Engineer: The target is a bacterial tRNA/rRNA methyltransferase SpoU type domain-containing protein, with this sequence: MFRKLLNSELGRLSKEEFRKKKKLPVVIVLDNIRSQHNIGAAFRSADAFCAQCLFLCGICSVPPTPEIHKSALGAEESMEWHYFEKTEDAILKLKNEGYKILSVEQTENSTMLNKLVLSKNEKYAFVFGNEVKGVAQEIADISDLVVEIPQSGTKHSINVSVSIGIVLWEAARVLKGI

The starting design is a 66-residue minibinder: DDDDSPEGRRERRREYKEWLRRQIAYYEYLLENGEDPRGRISSEYIKKNRSWFSENLKEAQRLLAE

Predicted structure:
């Protein structure tokens, strides 16, 4: 009834085809991510959902490295990305280009992800933060919204790479209707 | 990964080693010339982080030799 498909049957794009493909109007900003594994996973999710690009900020390692490659599995070679020494400079650039800045964090006055309204006429940058400290307070303060993933479990937070996947799925669902 | 056989595992290892060779060439170029052929990072960043790139080169070489 449910035959598993071979990798050859999936019809994935080549890197050349992917470069030409229209992307989601979504940028992923990594605010001082410590783990190369999490950076590579972010690339893989961004590739899967056709994000516009990634901004790697501050202490983020940059491709290529074996550790990033281990989790990204080549997505770091297909995705556009840019490095910024200061996350604030990345945010200011995005604001100047007309992006709405949505920091993914747990704050007072956050908007729950399941209640977030995204418009197909807008461009969005989602900011994800340090594994220990989260998104820097000063970055959250200059964001247009703070988006929170509802949680009912025992842990304080979700791994940042998982949070990126959840947010990208929702953005793709709403903005591309898939 | 439609092939988890011994041959499929050998193919993936061969592909990884080819990837490592490309990364070694990239690091060697970057360290020799002080510039990123991709244009993604600045010469200033390379200079500031030179020992990190050197360690990446050494690690890639070690992995290739395995």
């Amino acid at each position: 009834m449910f035959r598993k498909l071979l990798n050859s049957e999936l019809g994935r794009l080549s890197k050349e085809e992917f470069r030409k493909k229209k992307k989601l109007p979504v940028v992923i900003v990594l605010d001082n991510i410590r783990s190369q594994h999490n950076i590579g996973a972010a690339f893989r999710s961004a590739d899967a959902f056709c994000a516009q690009c990634l901004f790697l900020c501050g202490i983020c390692s940059v491709p290529p490295t074996p550790e990033i490659h281990k989790s990204a599995l080549g997505a770091e070679e297909s995705m556009e990305w840019h490095y910024f020494e200061k996350t604030e400079d990345a945010i200011l650039k995005l604001k100047n280009e007309g992006y709405k800045i949505l920091s993914v964090e747990q704050t007072e006055n956050s908007t729950m992800l399941n209640k977030l309204v995204l418009s197909k006429n807008e461009k969005y940058a989602f900011v994800f933060g340090n594994e220990v400290k989260g998104v820097a307070q000063e970055i959250a303060d200059i964001s247009d919204l703070v988006v929170e993933i509802p949680q009912s479990g025992t842990k304080h937070s979700i791994n940042v790479s998982v949070s990126i996947g959840i947010v990208l799925w929702e953005a793709a669902r709403v903005l591309k209707g898939i | 990964d439609d092939d988890d056989s011994p041959e499929g595992r050998r193919e993936r290892r061969r592909e990884y080693k080819e990837w490592l060779r490309r990364q070694i060439a990239y690091y060697e170029y970057l360290l020799e010339n002080g510039e990123d052929p991709r244009g993604r990072i600045s010469s200033e960043y390379i200079k500031k982080n030179r020992s990190w790139f050197s360690e990446n080169l050494k690690e890639a070489q070690r992995l290739l030799a395995e």

Where does it sit?

Analyst: All the structures and outcomes here are computed predictions, and none is an experimental measurement. The binder's first helix lays Y16, W19, Q23, Y26 and Y27 against the target's loop residues P64 and T65 and helical residues P66 and H69. A binder loop brings R38, R40 and I41 onto W81, in a target strand. From the second helix, Y45 meets target Y83, K48 pairs with target E85, and W52 rests against target S61 and T65.

Engineer: The starting design is the current lead, then. What does the substitution R40E do?

Analyst: R40E is expected to hurt badly. In the binder's loop, R40 forms a salt bridge with target E80 and lies against W81. With glutamate, the binder has no reliable predicted placement. Repulsion from E80 may contribute, since both side chains are now negative.

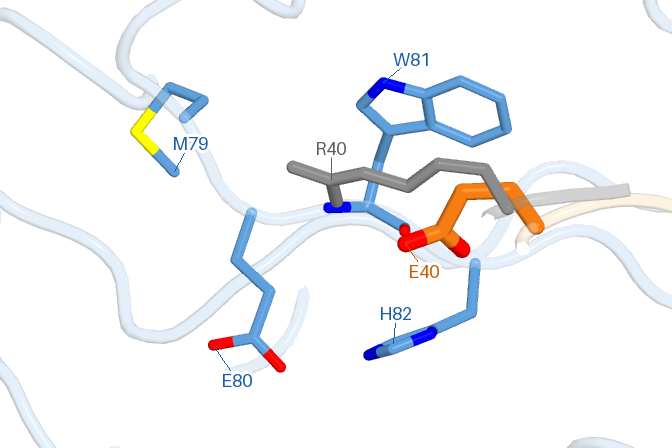
R40E is shown near target M79, E80, W81 and H82, with the old side chain gray, the new one orange and target residues blue. In every panel, a dashed line is a polar contact in that particular model; a bond that most other predictions lack is treated as absent in the text.

Engineer: How about W19N, in the first helix?

Analyst: It is expected to hurt a great deal. The binder's tryptophan covers target T65, P66 and H69 and hydrogen-bonds to H69 and E77. The variant's docking is uncertain, but asparagine is probably too small to span that patch.

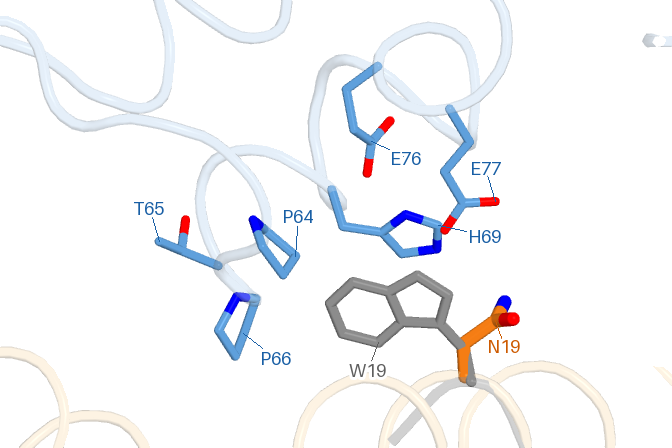
W19N is overlaid on the earlier design's pose, beside target T65, P66, H69 and E77.

Engineer: What happens with D1P?

Analyst: D1P is expected to make little difference, so it is not kept. The aspartate at the binder's N-terminus only grazes target N7, and proline makes no lasting contact. Binder D3 picks up a hydrogen bond to N7, with no evident benefit.

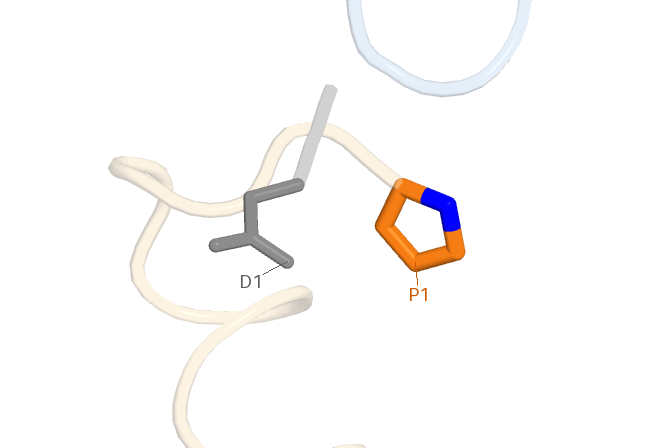
D1P is shown with the old binder laid onto the new pose and no target residue near enough to draw.

Engineer: And W52D, in the second helix?

Analyst: That is expected to be about neutral, and the current lead stays. Aspartate gives up the tryptophan's packing against target S61 and T65, and binder D2 loses its contact with target L6. I infer that these contacts contribute little, despite the size of the tryptophan.

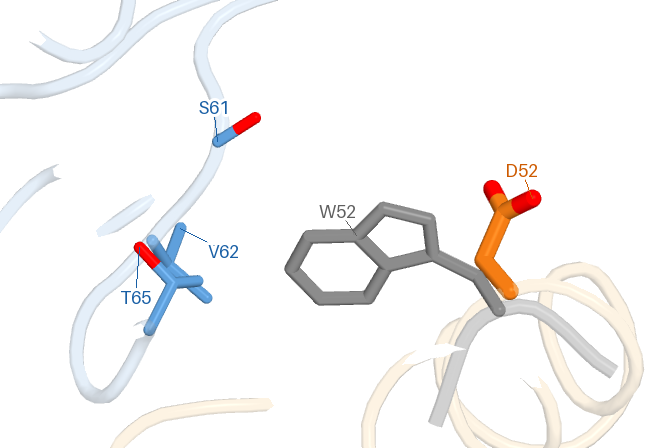
W52D appears beside target S61, V62 and T65.

Engineer: The next step is R40T. How does it fare?

Analyst: R40T is expected to hurt, though less than glutamate. Arginine's contacts with target E80 and W81 give way to an uncertain binding mode. Threonine brings no negative charge toward E80, which may soften the loss.

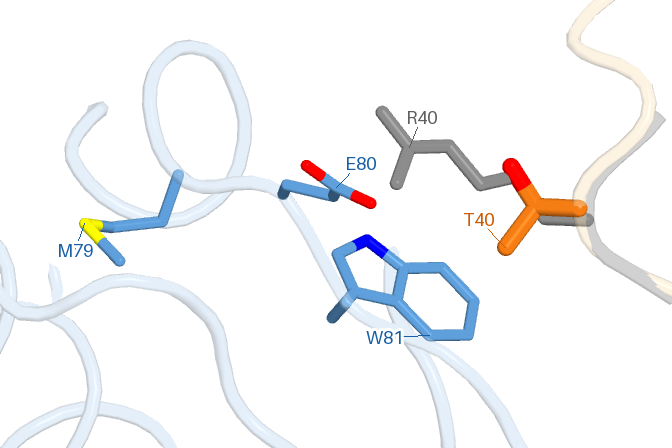
R40T is drawn with target M79, E80 and W81.

Engineer: What about R40D?

Analyst: This substitution is expected to hurt severely. A short acidic side chain replaces the partner of target E80 and W81, and no dependable complex emerges. Both acids fare poorly, consistent with negative charge being unwelcome near E80.

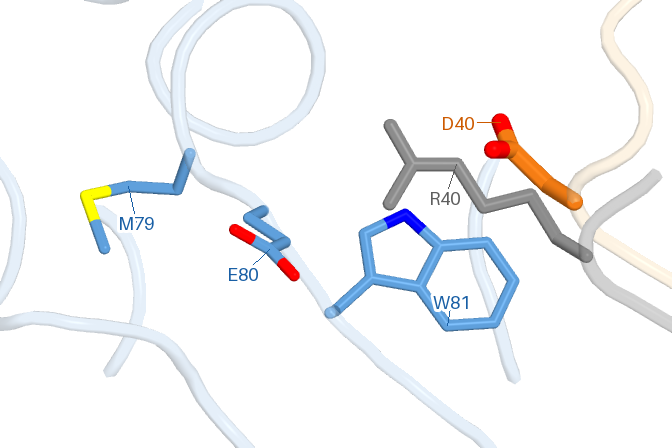
Target M79, E80 and W81 surround the R40D substitution.

Engineer: Back in the first helix, what does W19Q do?

Analyst: W19Q is expected to hurt heavily. Glutamine is longer than asparagine and can form hydrogen bonds, yet the binder again cannot be placed with confidence. An amide seems a poor replacement for the broad ring lying over target T65, P66 and H69.

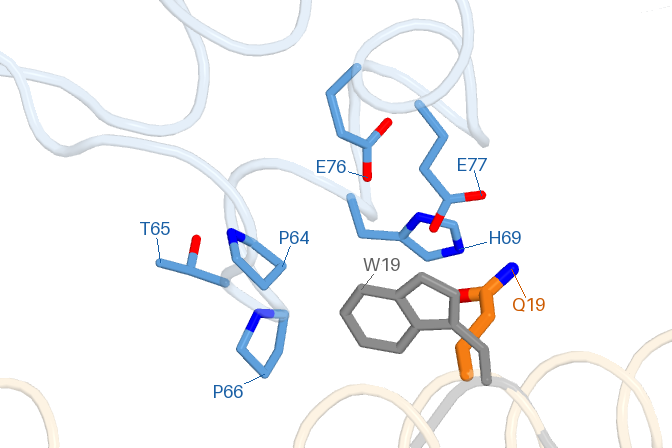
W19Q is superimposed on the earlier design's pose, near target T65, P66, H69 and E77.

Engineer: And R40V?

Analyst: Valine is expected to hurt sharply, and it leaves the docking unresolved. It cannot pair with target E80 as arginine does, and a small hydrophobic group apparently isn't enough beside W81. Like threonine, it branches next to the backbone, which may suit this binder loop poorly.

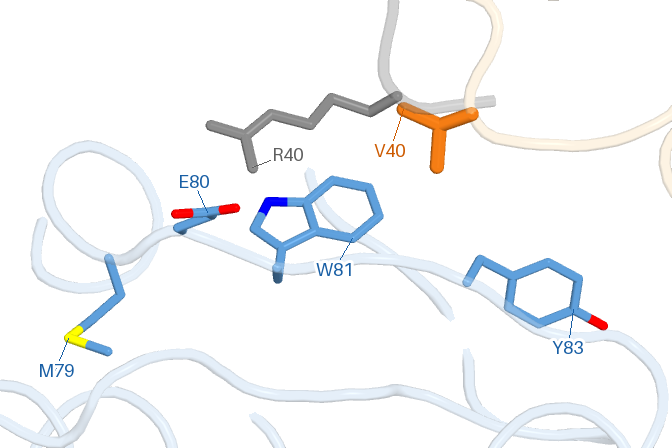
R40V is shown with target M79, E80, W81 and Y83.

Engineer: What comes of Y27F?

Analyst: Y27F is expected to hurt. In the binder's first helix, Y27 leans on target P64 and hydrogen-bonds to its backbone. Phenylalanine keeps the ring but lacks the hydroxyl. A ring with no polar tip may fit less well in this design, though there is no trustworthy pose to confirm that.

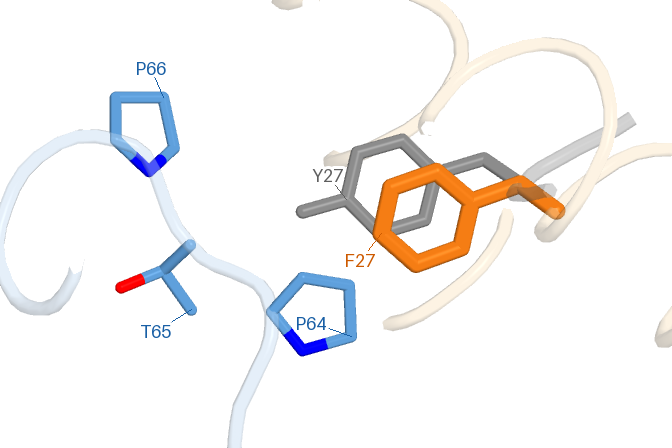
Y27F appears next to target P64, T65 and P66.

Engineer: How does W19H compare with the current lead?

Analyst: It is expected to hurt greatly, with no settled arrangement on the target. Histidine is aromatic and can donate a hydrogen bond, but its small ring may fail to cover target T65 and H69 while reaching toward the nearby glutamates.

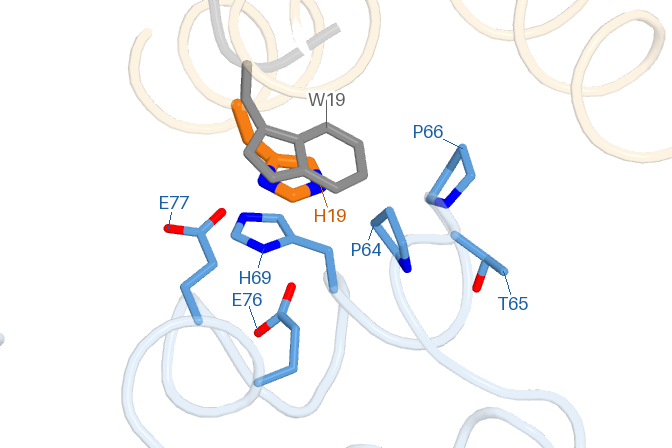
W19H is laid onto the earlier design's pose, among target T65, P66, H69, E76 and E77.

Engineer: What does Y45L do in the second helix?

Analyst: Y45L is expected neither to help nor to hurt, so tyrosine stays. Leucine preserves the packing against target Y83 and also touches E85, while binder D2 slips off target L6. The position seems to accept hydrophobic bulk with or without a ring.

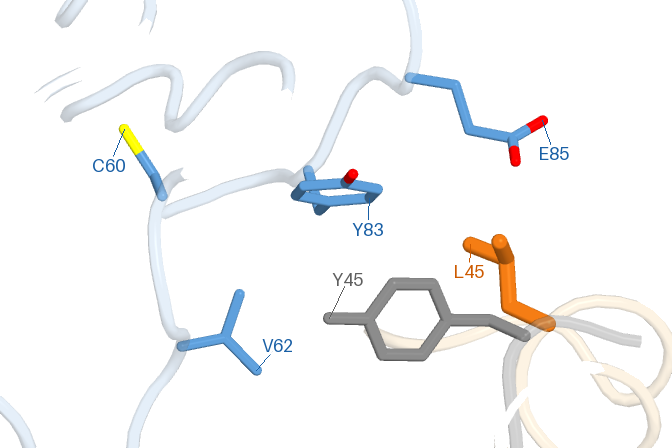
Y45L is drawn among target C60, V62, Y83 and E85.

Engineer: And I41F, in the loop?

Analyst: That step is expected to hurt a lot. Binder I41 nestles against target W81, whereas the phenylalanine variant has no convincing placement. Both residues are hydrophobic, so the larger, flatter shape is the likely problem.

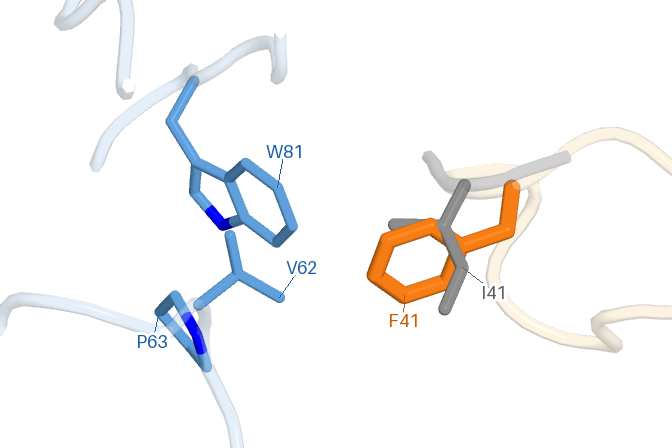
I41F is shown beside target V62, P63 and W81.

Engineer: What is the effect of K48Y?

Analyst: K48Y is expected to hurt. The lysine in the binder's second helix makes a salt bridge with target E85, which neutral tyrosine cannot reproduce. That loss is a plausible cause, although the variant's contacts are too uncertain to read.

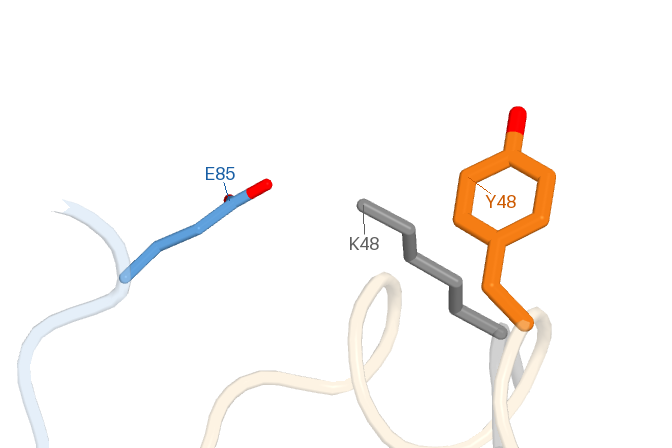
K48Y is pictured with target E85.

Engineer: How does R40N fare?

Analyst: R40N is expected to help greatly, and it becomes the current lead. Asparagine gives up the salt bridge to target E80 but stays against W81, and its backbone now hydrogen-bonds to the backbone of target Y83. Elsewhere, binder Y45 gains contact with target V62, D2 leaves target L6, and W19 loses its hydrogen bond to target E77.

The salt bridge is therefore dispensable in these predictions. My inference is that asparagine, which is neutral and adopts unusual backbone angles fairly easily, lets the loop settle against the target strand. Aspartate has a similar shape but is charged, while threonine and valine restrict the backbone more.

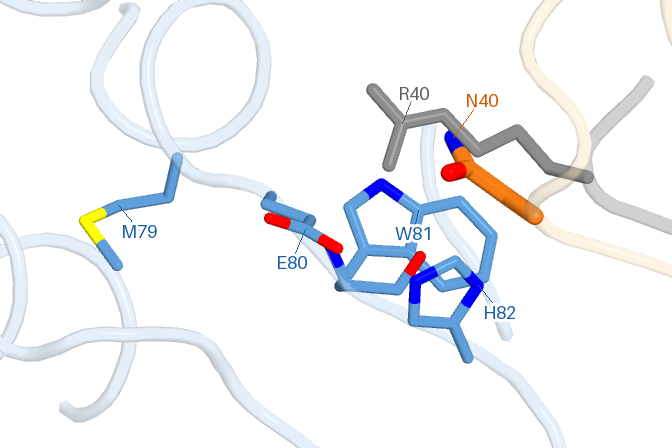
R40N appears with target M79, E80, W81 and H82.

Engineer: With N40 in place, what does W19Y do?

Analyst: W19Y is expected to help, and it joins R40N in the current lead. Before this step, W19 touches target P64, T65, P66 and H69 and hydrogen-bonds to H69. Tyrosine drops that bond and the P66 contact, but extends the packing to E76 and E77 and hydrogen-bonds to E76 and the T65 backbone. Binder Y16 loses contact with target H69, and Y45 and W52 both leave target V62.

The new interactions apparently outweigh those losses. Tyrosine combines a broad ring with a far-reaching polar tip, which asparagine, glutamine and histidine do not, although those were tried before R40N.

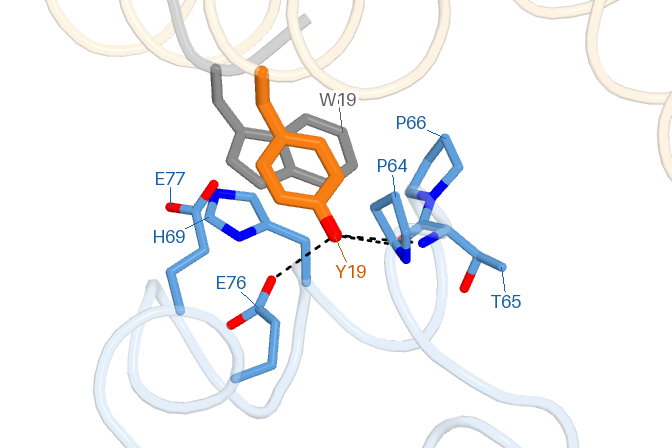
W19Y is shown among target P64, T65, P66, H69, E76 and E77.

Engineer: What about Y16F, one helical turn away?

Analyst: This substitution is expected to help, and it is carried forward too. Binder Y16 only brushes target P66, whereas phenylalanine sits against it. Removing the hydroxyl plausibly lets the ring settle onto the nonpolar proline.

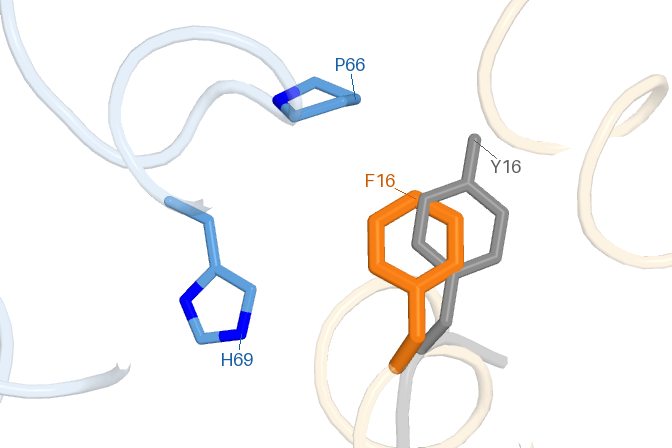
Y16F is drawn beside target P66 and H69.

Engineer: And Y27N?

Analyst: Y27N is expected to change little, so the current lead keeps tyrosine. Asparagine loses both the packing and the backbone hydrogen bond at target P64, and finds no stable contact of its own. Binder W52 gains contact with target V62, and binder L63 with target P66, which may compensate. The contacts don't establish why this is tolerated when Y27F is not, and the two substitutions are made in different designs.

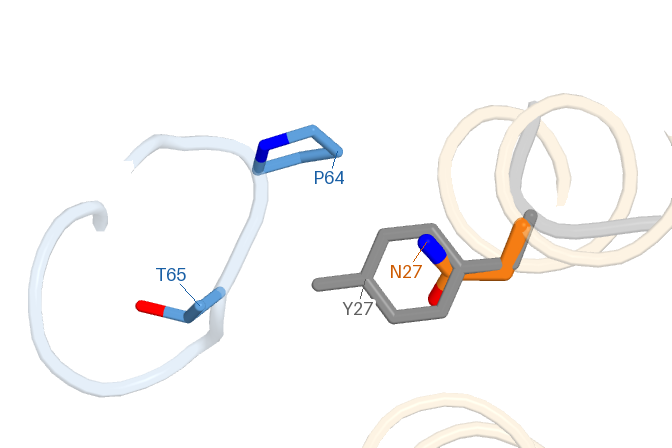
Y27N appears next to target P64 and T65.

Engineer: Which design comes out best overall?

Analyst: The one carrying R40N, W19Y and Y16F, which is predicted to bind far better than the start and has a confidently modelled interface. Its sequence is: DDDDSPEGRRERRREFKEYLRRQIAYYEYLLENGEDPRGNISSEYIKKNRSWFSENLKEAQRLLAE

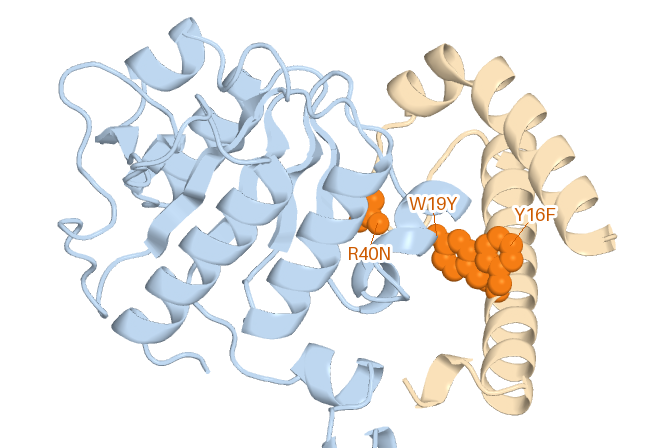
The whole final complex shows the target in pale blue and the binder in pale orange, with side chains that differ from the start as orange spheres.

Engineer: So what does this target want from a binder?

Analyst: The predictions favor a hold on two patches. At the target strand containing W81 and Y83, they prefer asparagine at binder position 40, with a backbone hydrogen bond to Y83. Beside it, they favor isoleucine at 41, fitted against target V62 and W81.

At the target's loop and helical patch, they favor a large aromatic residue at binder position 19, with tyrosine the best of those tried, bonding to E76 and the T65 backbone. Phenylalanine at 16 supplies a nonpolar face for target P66. Binder Q23, Y26 and Y27 gather around target P64, and R22 pairs with target E77, though only Y27 among these is tested.

On the second helix, the predictions favor keeping lysine at 48 opposite target E85. Binder positions 1, 45 and 52 each tolerate the one substitution tried, and 27 gives mixed results, with phenylalanine disfavored and asparagine tolerated. The other choices they advise against are acids, valine or threonine at 40, smaller polar side chains at 19, phenylalanine at 41 and tyrosine at 48.